# Nanobody variants against an archaeal transcription elongation factor

Target, a transcription elongation factor from Candidatus Verstraetearchaeota (possibly a single domain): MGGRKRRKIIKKPPKRLPTVFACPNCGNKSISIDVKKEEGRALVRCGVCGIKAEVQISPIEDAVDAYGKFIDDYYHERKLIVAQAGS

Starting nanobody, numbered sequentially rather than by an antibody scheme: EVQLQASGGGLVQAGGSLRLSCAASGRTSDIYVTAWFRQAPGKEREFVTAISWLGRSTSYTDSVKGRFTISRDNAKNTVYLEMNSLKPEDTAVYYCATGNGIFSNGTRLPEFYDYWGQGTQVTVSS

The two are predicted to dock like this:
């Protein structure tokens, strides 16, 4: 009876799956978001077309919330582009 | 691919004025920011000012507020920096840069910018 050996418990570090969103500028699933909760902001970047943004976040917000704000900011800028082209 | 040509530097006396130009050629993004940075000898490159692609948003470092004005002429694809009341402390190589993205506090950081001009020397004598 070899009951003295403990099973070795290997504590794996938590795996963080990368969160990747669709880019509204180029259409690729290439938006990554770096959430900096202690600074109250998130950095948004497309890995394909290179569009960048910074959005403000509250302490309870995460990457999905930051993405929503980026989408709002992006389409606000697109409206301004369309308005200029219409003149 | 964007190419930036900065020009208009020179030697002026304290209290004088200069106008810098940053002409862009090649394909620019629809949504972008243009900025001026400067680097004095032995110092790190520092943010001076930035302007959004429509010119609706601008930002200035505190030491140049009220003296420097950034503006743009989209027909010429050119950004200007009008520098007034120049001081010896303004002596530096001035670099223009453009970055693909939305104007924010993050546009004060060099990491935002994808393309950089070669720079133009500004020297302010006492």
């Amino acid at each position: 009876m070899g009951g003295r050996k403990r099973r070795k418990i290997i504590k794996k570090p938590p795996k963080r799956l990368p969160t990747v969103f669709a880019c509204p500028n180029c259409g690729n699933k290439s938006i990554s978001i770096d959430v900096k909760k202690e600074e109250g902001r998130a950095l948004v970047r497309c890995g394909v077309c290179g569009i960048k943004a910074e959005v403000q976040i509250s302490p309870i917000e995460d990457a999905v919330d930051a993405y929503g704000k980026f989408i709002d900011d992006y389409y606000h800028e697109r409206k301004l582009i369309v308005a200029q082209a219409g003149s | 691919e964007v190419q930036l040509q900065a020009s208009g530097g020179g030697l002026v006396q304290a209290g004088g004025s200069l106008r810098l130009s940053c002409a862009a050629s090649g394909r620019t993004s629809d949504i972008y920011v243009t900025a001026w940075f400067r680097q004095a000898p032995g110092k790190e490159r520092e943010f001076v000012t930035a302007i959004s692609w429509l010119g609706r948003s601008t930002s200035y470092t505190d030491s140049v507020k009220g003296r420097f004005t950034i503006s743009r002429d989209n027909a010429k694809n050119t950004v200007y920096l009008e520098m007034n009341s120049l001081k010896p402390e303004d002596t530096a190589v001035y670099y223009c840069a453009t970055g693909n993205g939305i104007f924010s506090n993050g546009t004060r950081l060099p990491e935002f910018y994808d393309y950089w001009g070669q720079g133009t020397q500004v020297t302010v004598s006492s």

All structures here were predicted, and every verdict on binding was computed from them rather than measured.

## S57->R and G106->F

The nanobody's S57, in CDR2, had no steady contact, while the backbone of G106, in CDR3, hydrogen-bonded to target E54. The model suggested that S57->R with G106->F left affinity higher than before.

R57 formed a salt bridge with target E77, and F106 lay against target L43, K52 and E54. Either charge pairing or the ring's cover over these strand residues could have helped. The variant became the incumbent.

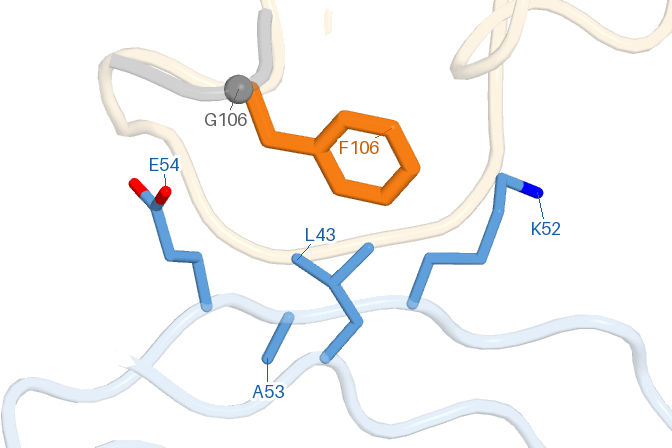
G106->F beside target L43, K52, A53 and E54, with the old side chain gray, the new one orange and target residues blue. Each close-up shows one of several predicted models, with close polar atoms joined by dashes; only those that persist from model to model count as bonds in the text.

## G101->W

G101, in CDR3, only grazed target I51 and K52. Variant G101->W behaved in the prediction as a severely compromised binder.

No reliable pose emerged. The neighbouring N100 and I102 had both formed backbone hydrogen bonds with target K52, so an indole between them may have found no room.

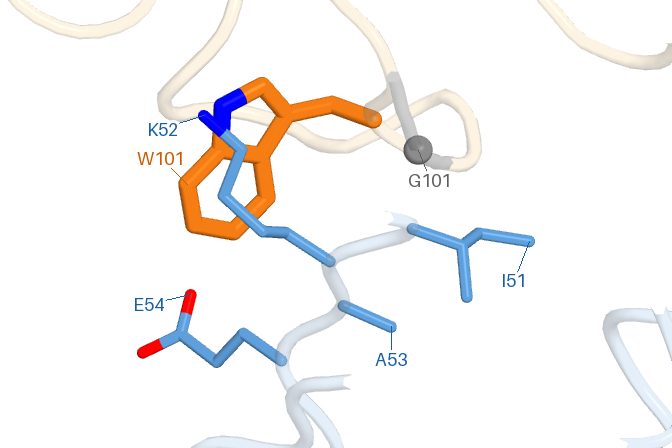
G101->W near target I51, K52, A53 and E54.

## R56->Y and S104->T

R56 in CDR2 lightly touched target L80 and Q84, and S104 in CDR3 brushed target E54. What R56->Y with S104->T did to predicted binding was reduce it.

Y56 packed against Q84, and T104 stayed at the margin of E54. These contacts did not explain the loss.

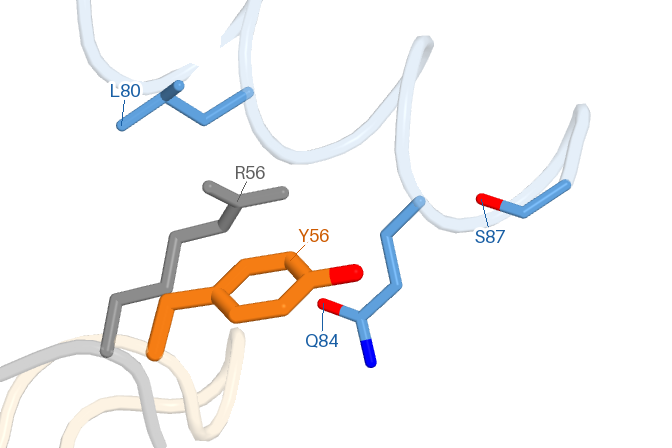
R56->Y near target L80, Q84 and S87.

## G101->L

The incumbent still had G101, in faint contact with target I51 and K52. The computed consequence of G101->L was greatly weakened binding.

L101 packed on K52, but the nanobody's N100 lost a backbone hydrogen bond to that lysine and F106 no longer rested on it. Together with the tryptophan result, this suggested that bulk here disturbed the loop's fit along the strand.

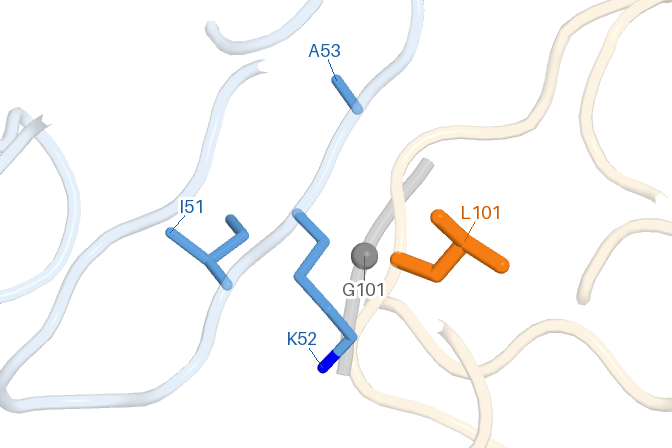
G101->L beside target I51, K52 and A53.

## R57->T and N100->S

R57 paired with target E77. N100, in CDR3, hydrogen-bonded to the backbone of target C49 and, through its own backbone, to K52. With R57->T and N100->S, affinity was expected to decrease.

T57 had no lasting contact, and S100 kept the K52 bonds without reaching C49. Either missing polar interaction could have accounted for the decline.

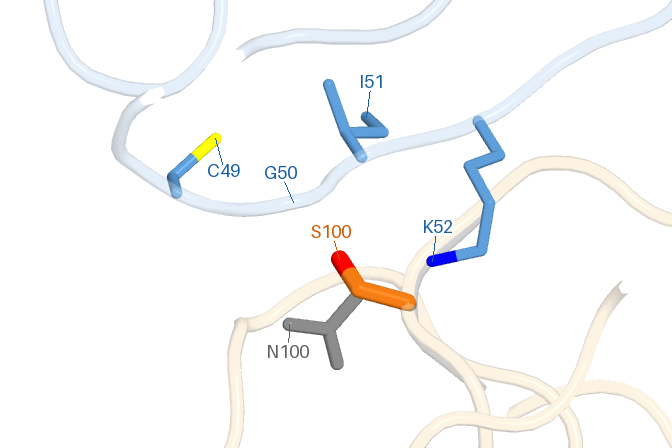
N100->S beside target C49, G50, I51 and K52.

## D30->R and R57->Y

D30, in CDR1, formed a salt bridge with target R78, as R57 did with target E77. Under D30->R and R57->Y, modelled affinity went down sharply.

The complex could not be placed with confidence. Both charge pairs were removed, and R30 may also have been repelled by R78.

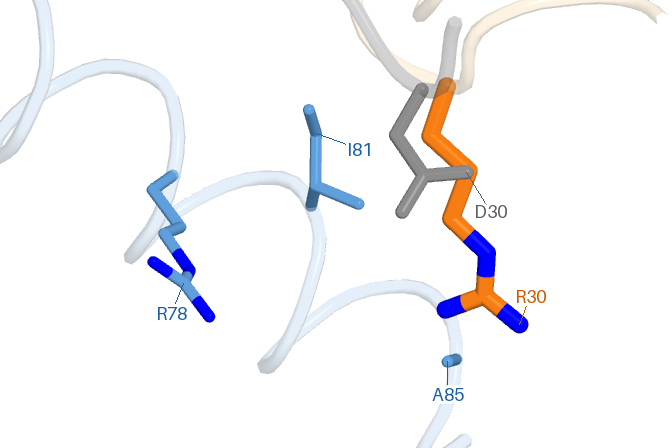
D30->R near target R78, I81 and A85.

## N100->W and F106->I

N100 bonded to target C49 and K52, while F106 covered target L43, K52 and E54. The model suggested that N100->W with F106->I left affinity far lower than before.

There was no trustworthy pose to inspect. Crowding at position 100 and loss of the flat ring at 106 were both plausible causes.

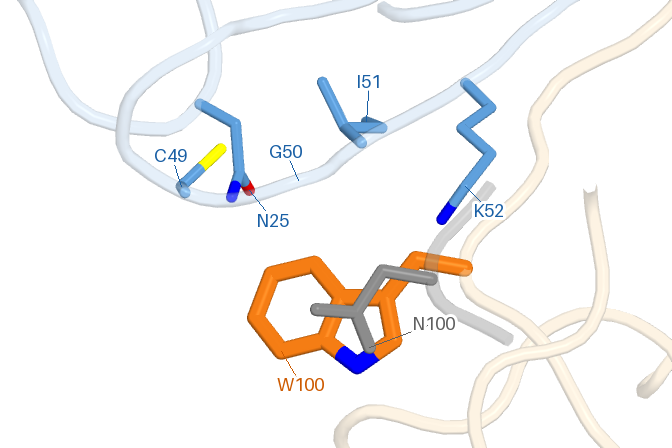
N100->W near target N25, C49, G50, I51 and K52.

## F112->L and D114->N

Both CDR3 residues engaged target K52, F112 by packing and a backbone hydrogen bond, D114 by a salt bridge. The variant with F112->L and D114->N was predicted to be a much poorer binder.

Its pose was uncertain. An aromatic ring suits a lysine's hydrocarbon stem and a carboxylate suits its charged tip, so removing both probably weakened the hold on K52.

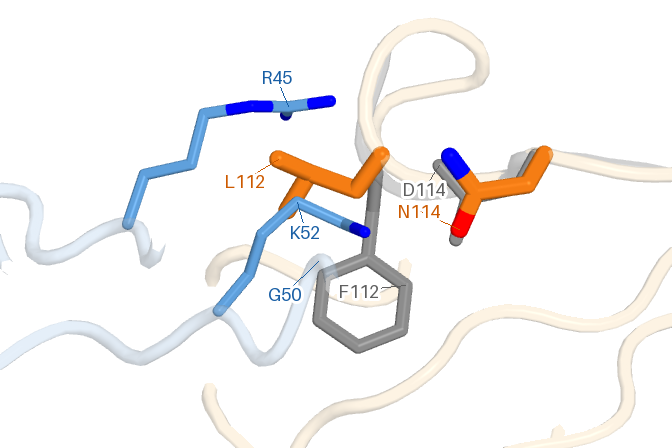
F112->L and D114->N laid onto the incumbent's pose, near target R45, G50 and K52.

## D30->S and N100->P

D30 still paired with target R78, and N100 still bonded to target C49 and K52. What D30->S with N100->P did to predicted binding, relative to the incumbent, was improve it.

S30 hydrogen-bonded to target N25. P100 packed against target G50 and I51 and kept the backbone-to-backbone bond with K52, although the nanobody's L54 left target Q84. Proline may have stiffened CDR3 while adding compact nonpolar contact, but its share could not be separated from serine's. Both changes were carried forward.

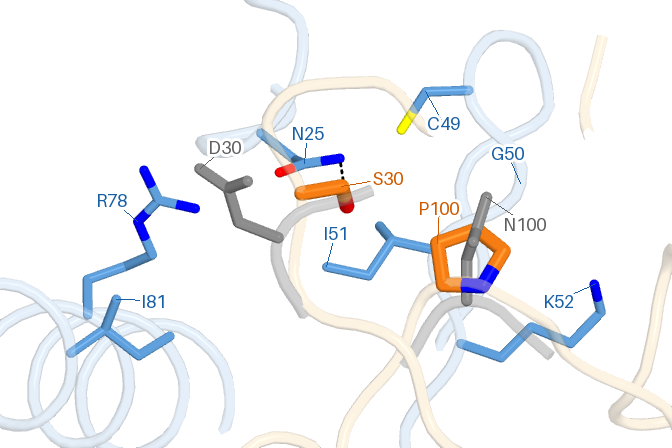
N100->P and D30->S among target N25, C49, G50, I51, K52, R78 and I81.

## I102->F

I102, in CDR3, bonded to the backbone of target K52 and nestled between A53 on the strand and F70, D73 and Y74 on the helix. The predicted consequence of I102->F was much weaker binding.

F102 kept those contacts and reached E77, but nanobody L54 lost target I81 and F106 lost target L43. The larger ring seemed to overfill the site and shift other parts of the interface.

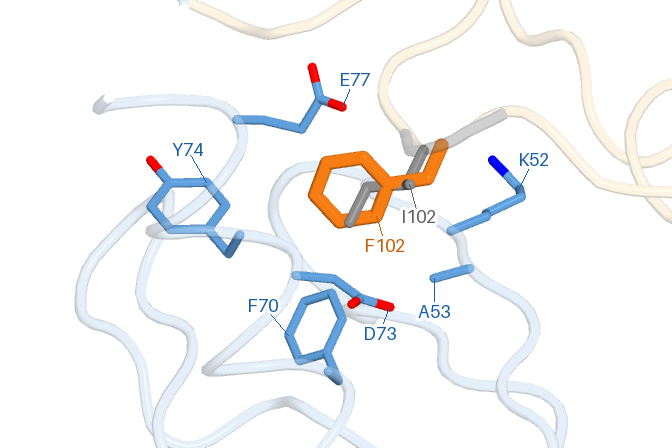
I102->F among target K52, A53, F70, D73, Y74 and E77.

## S29->Y and G101->W

S29, in CDR1, skimmed target R78, and G101 skimmed target I51 and K52. With S29->Y and G101->W, affinity was expected to decrease steeply.

No dependable pose was found. G101->W alone had done the same earlier, so this variant said little about Y29.

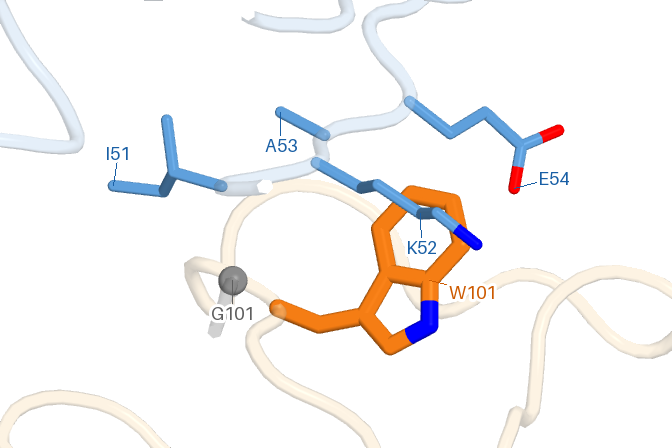
G101->W close to target I51, K52, A53 and E54.

## I31->V and P100->L

I31, in CDR1, lay across the target helix at Y74, E77, R78 and I81. P100 sat on target G50 and I51. Under I31->V and P100->L, computed affinity went down substantially.

V31 retained only E77, while L100 touched C49 and I51 and remained bonded to K52. Nanobody S30 lost target N25, and I102 lost target F70 and D73. The shorter valine, the loss of proline's rigidity, or both may have loosened the fit.

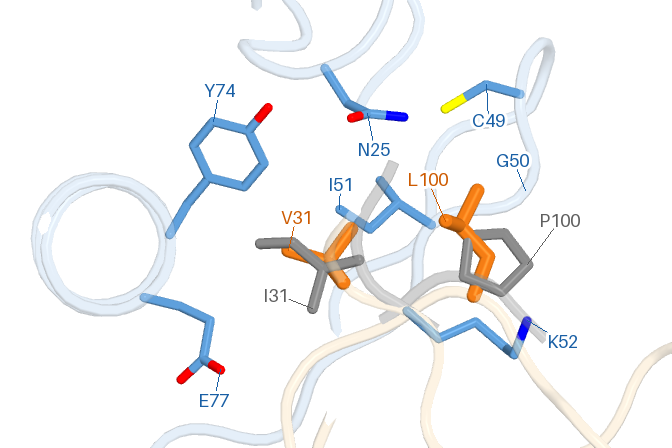
P100->L and I31->V among target N25, C49, G50, I51, K52, Y74 and E77.

## S30->K and G101->I

S30 hydrogen-bonded to target N25, and G101 lay lightly against target I51 and K52. The model suggested that S30->K with G101->I left affinity greatly reduced.

K30 packed on target I81, and I101 scarcely met K52. Nanobody I31 moved from target E77 and I81 to I51, and W53 lost I81. L54 regained target Q84 and R57 regained its E77 salt bridge, apparently without compensating. The result fitted an intolerance of bulk at 101, though K30 may have contributed.

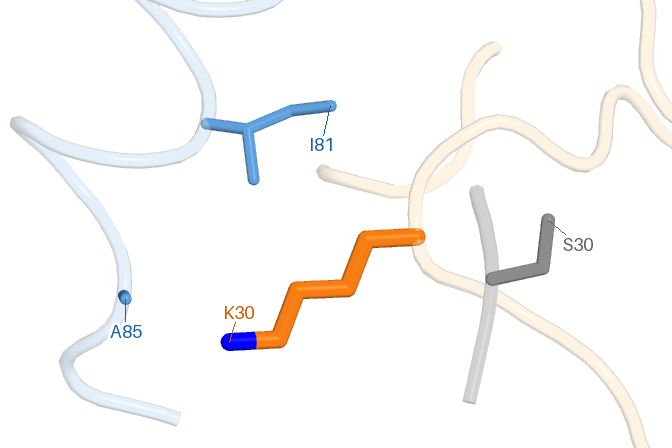
S30->K near target I81 and A85, with the incumbent laid onto the variant's pose.

## S30->Q and P100->Y

S30 bonded to target N25, and P100 rested on target G50 and I51. The variant with S30->Q and P100->Y behaved in the model as a heavily compromised binder.

Q30 packed on target I81. Y100 took over the N25 hydrogen bond, touched C49, G50 and I51, and stayed bonded to K52. As in the K30 variant, nanobody I31 left target E77 for I51, hinting that a long side chain at 30 displaced CDR1. The bulk of Y100 was another possible cause.

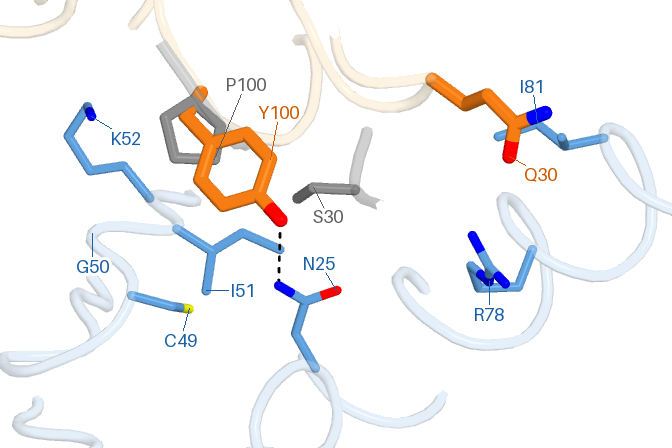
P100->Y and S30->Q among target N25, C49, G50, I51, K52, R78 and I81.

## F106->Y and F112->E

F106 lay over target L43, K52 and E54, and F112 also leaned on K52. What F106->Y with F112->E did to predicted binding was reduce it drastically.

No convincing pose resulted. Glutamate might in principle have paired with K52, but losing the ring at 112, or adding a hydroxyl at 106, may have cost more.

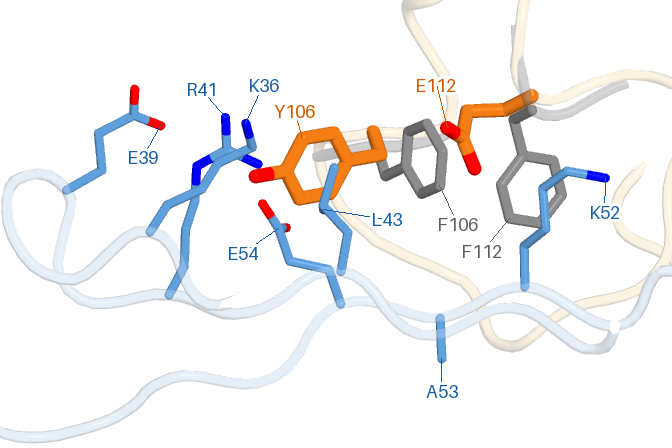
F106->Y and F112->E laid onto the incumbent's pose, near target L43, K52, A53 and E54.

## W53->S

W53, in CDR2, packed against target I81. The predicted consequence of W53->S was strengthened binding.

S53 made no steady contact, and S30 lost its bond to target N25. In this model, nanobody L54 packed on target L80, I81 and Q84, and R56 paired with target E77. Removing the indole may have let CDR2 settle against the helix. The change was kept.

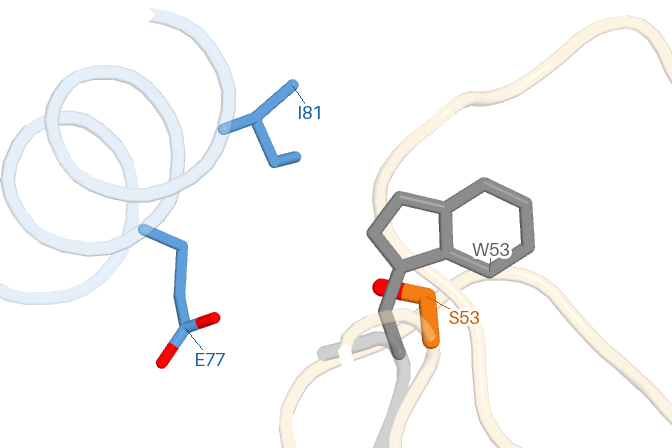
W53->S near target E77 and I81.

## What the predictions favored

The best design carried D30->S, W53->S, S57->R, N100->P and G106->F, and was predicted to bind far better than the start, with a confidently modelled interface.

Final nanobody: EVQLQASGGGLVQAGGSLRLSCAASGRTSSIYVTAWFRQAPGKEREFVTAISSLGRRTSYTDSVKGRFTISRDNAKNTVYLEMNSLKPEDTAVYYCATGPGIFSNFTRLPEFYDYWGQGTQVTVSS

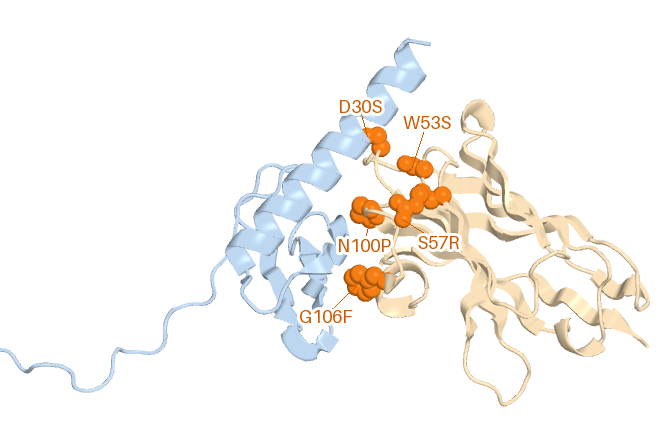
The final complex, with the target pale blue, the nanobody pale orange and side chains that differ from the start as orange spheres.

Along the target's strand, the predictions favored a close-fitting CDR3 centred on target K52. Nanobody P100 and I102 paired with its backbone, F106 and F112 packed on it, and D114 met its charge. Nanobody S104, N105 and F106 hydrogen-bonded to target E54. The clearest side-chain preferences, each tested alone, were glycine at 101 and isoleucine over phenylalanine at 102.

On the target's helix, they favored aliphatic side chains at nanobody positions 31 and 54, small residues at 30 and 53, and a CDR2 arginine near target E77. In the final model that arginine was R56 rather than R57.

Above all, the predictions disfavored added bulk at nanobody positions 101 and 102. Large residues at 30 or 100, shortening I31, and replacing F106, F112 or D114 also accompanied large predicted losses, though only in paired changes.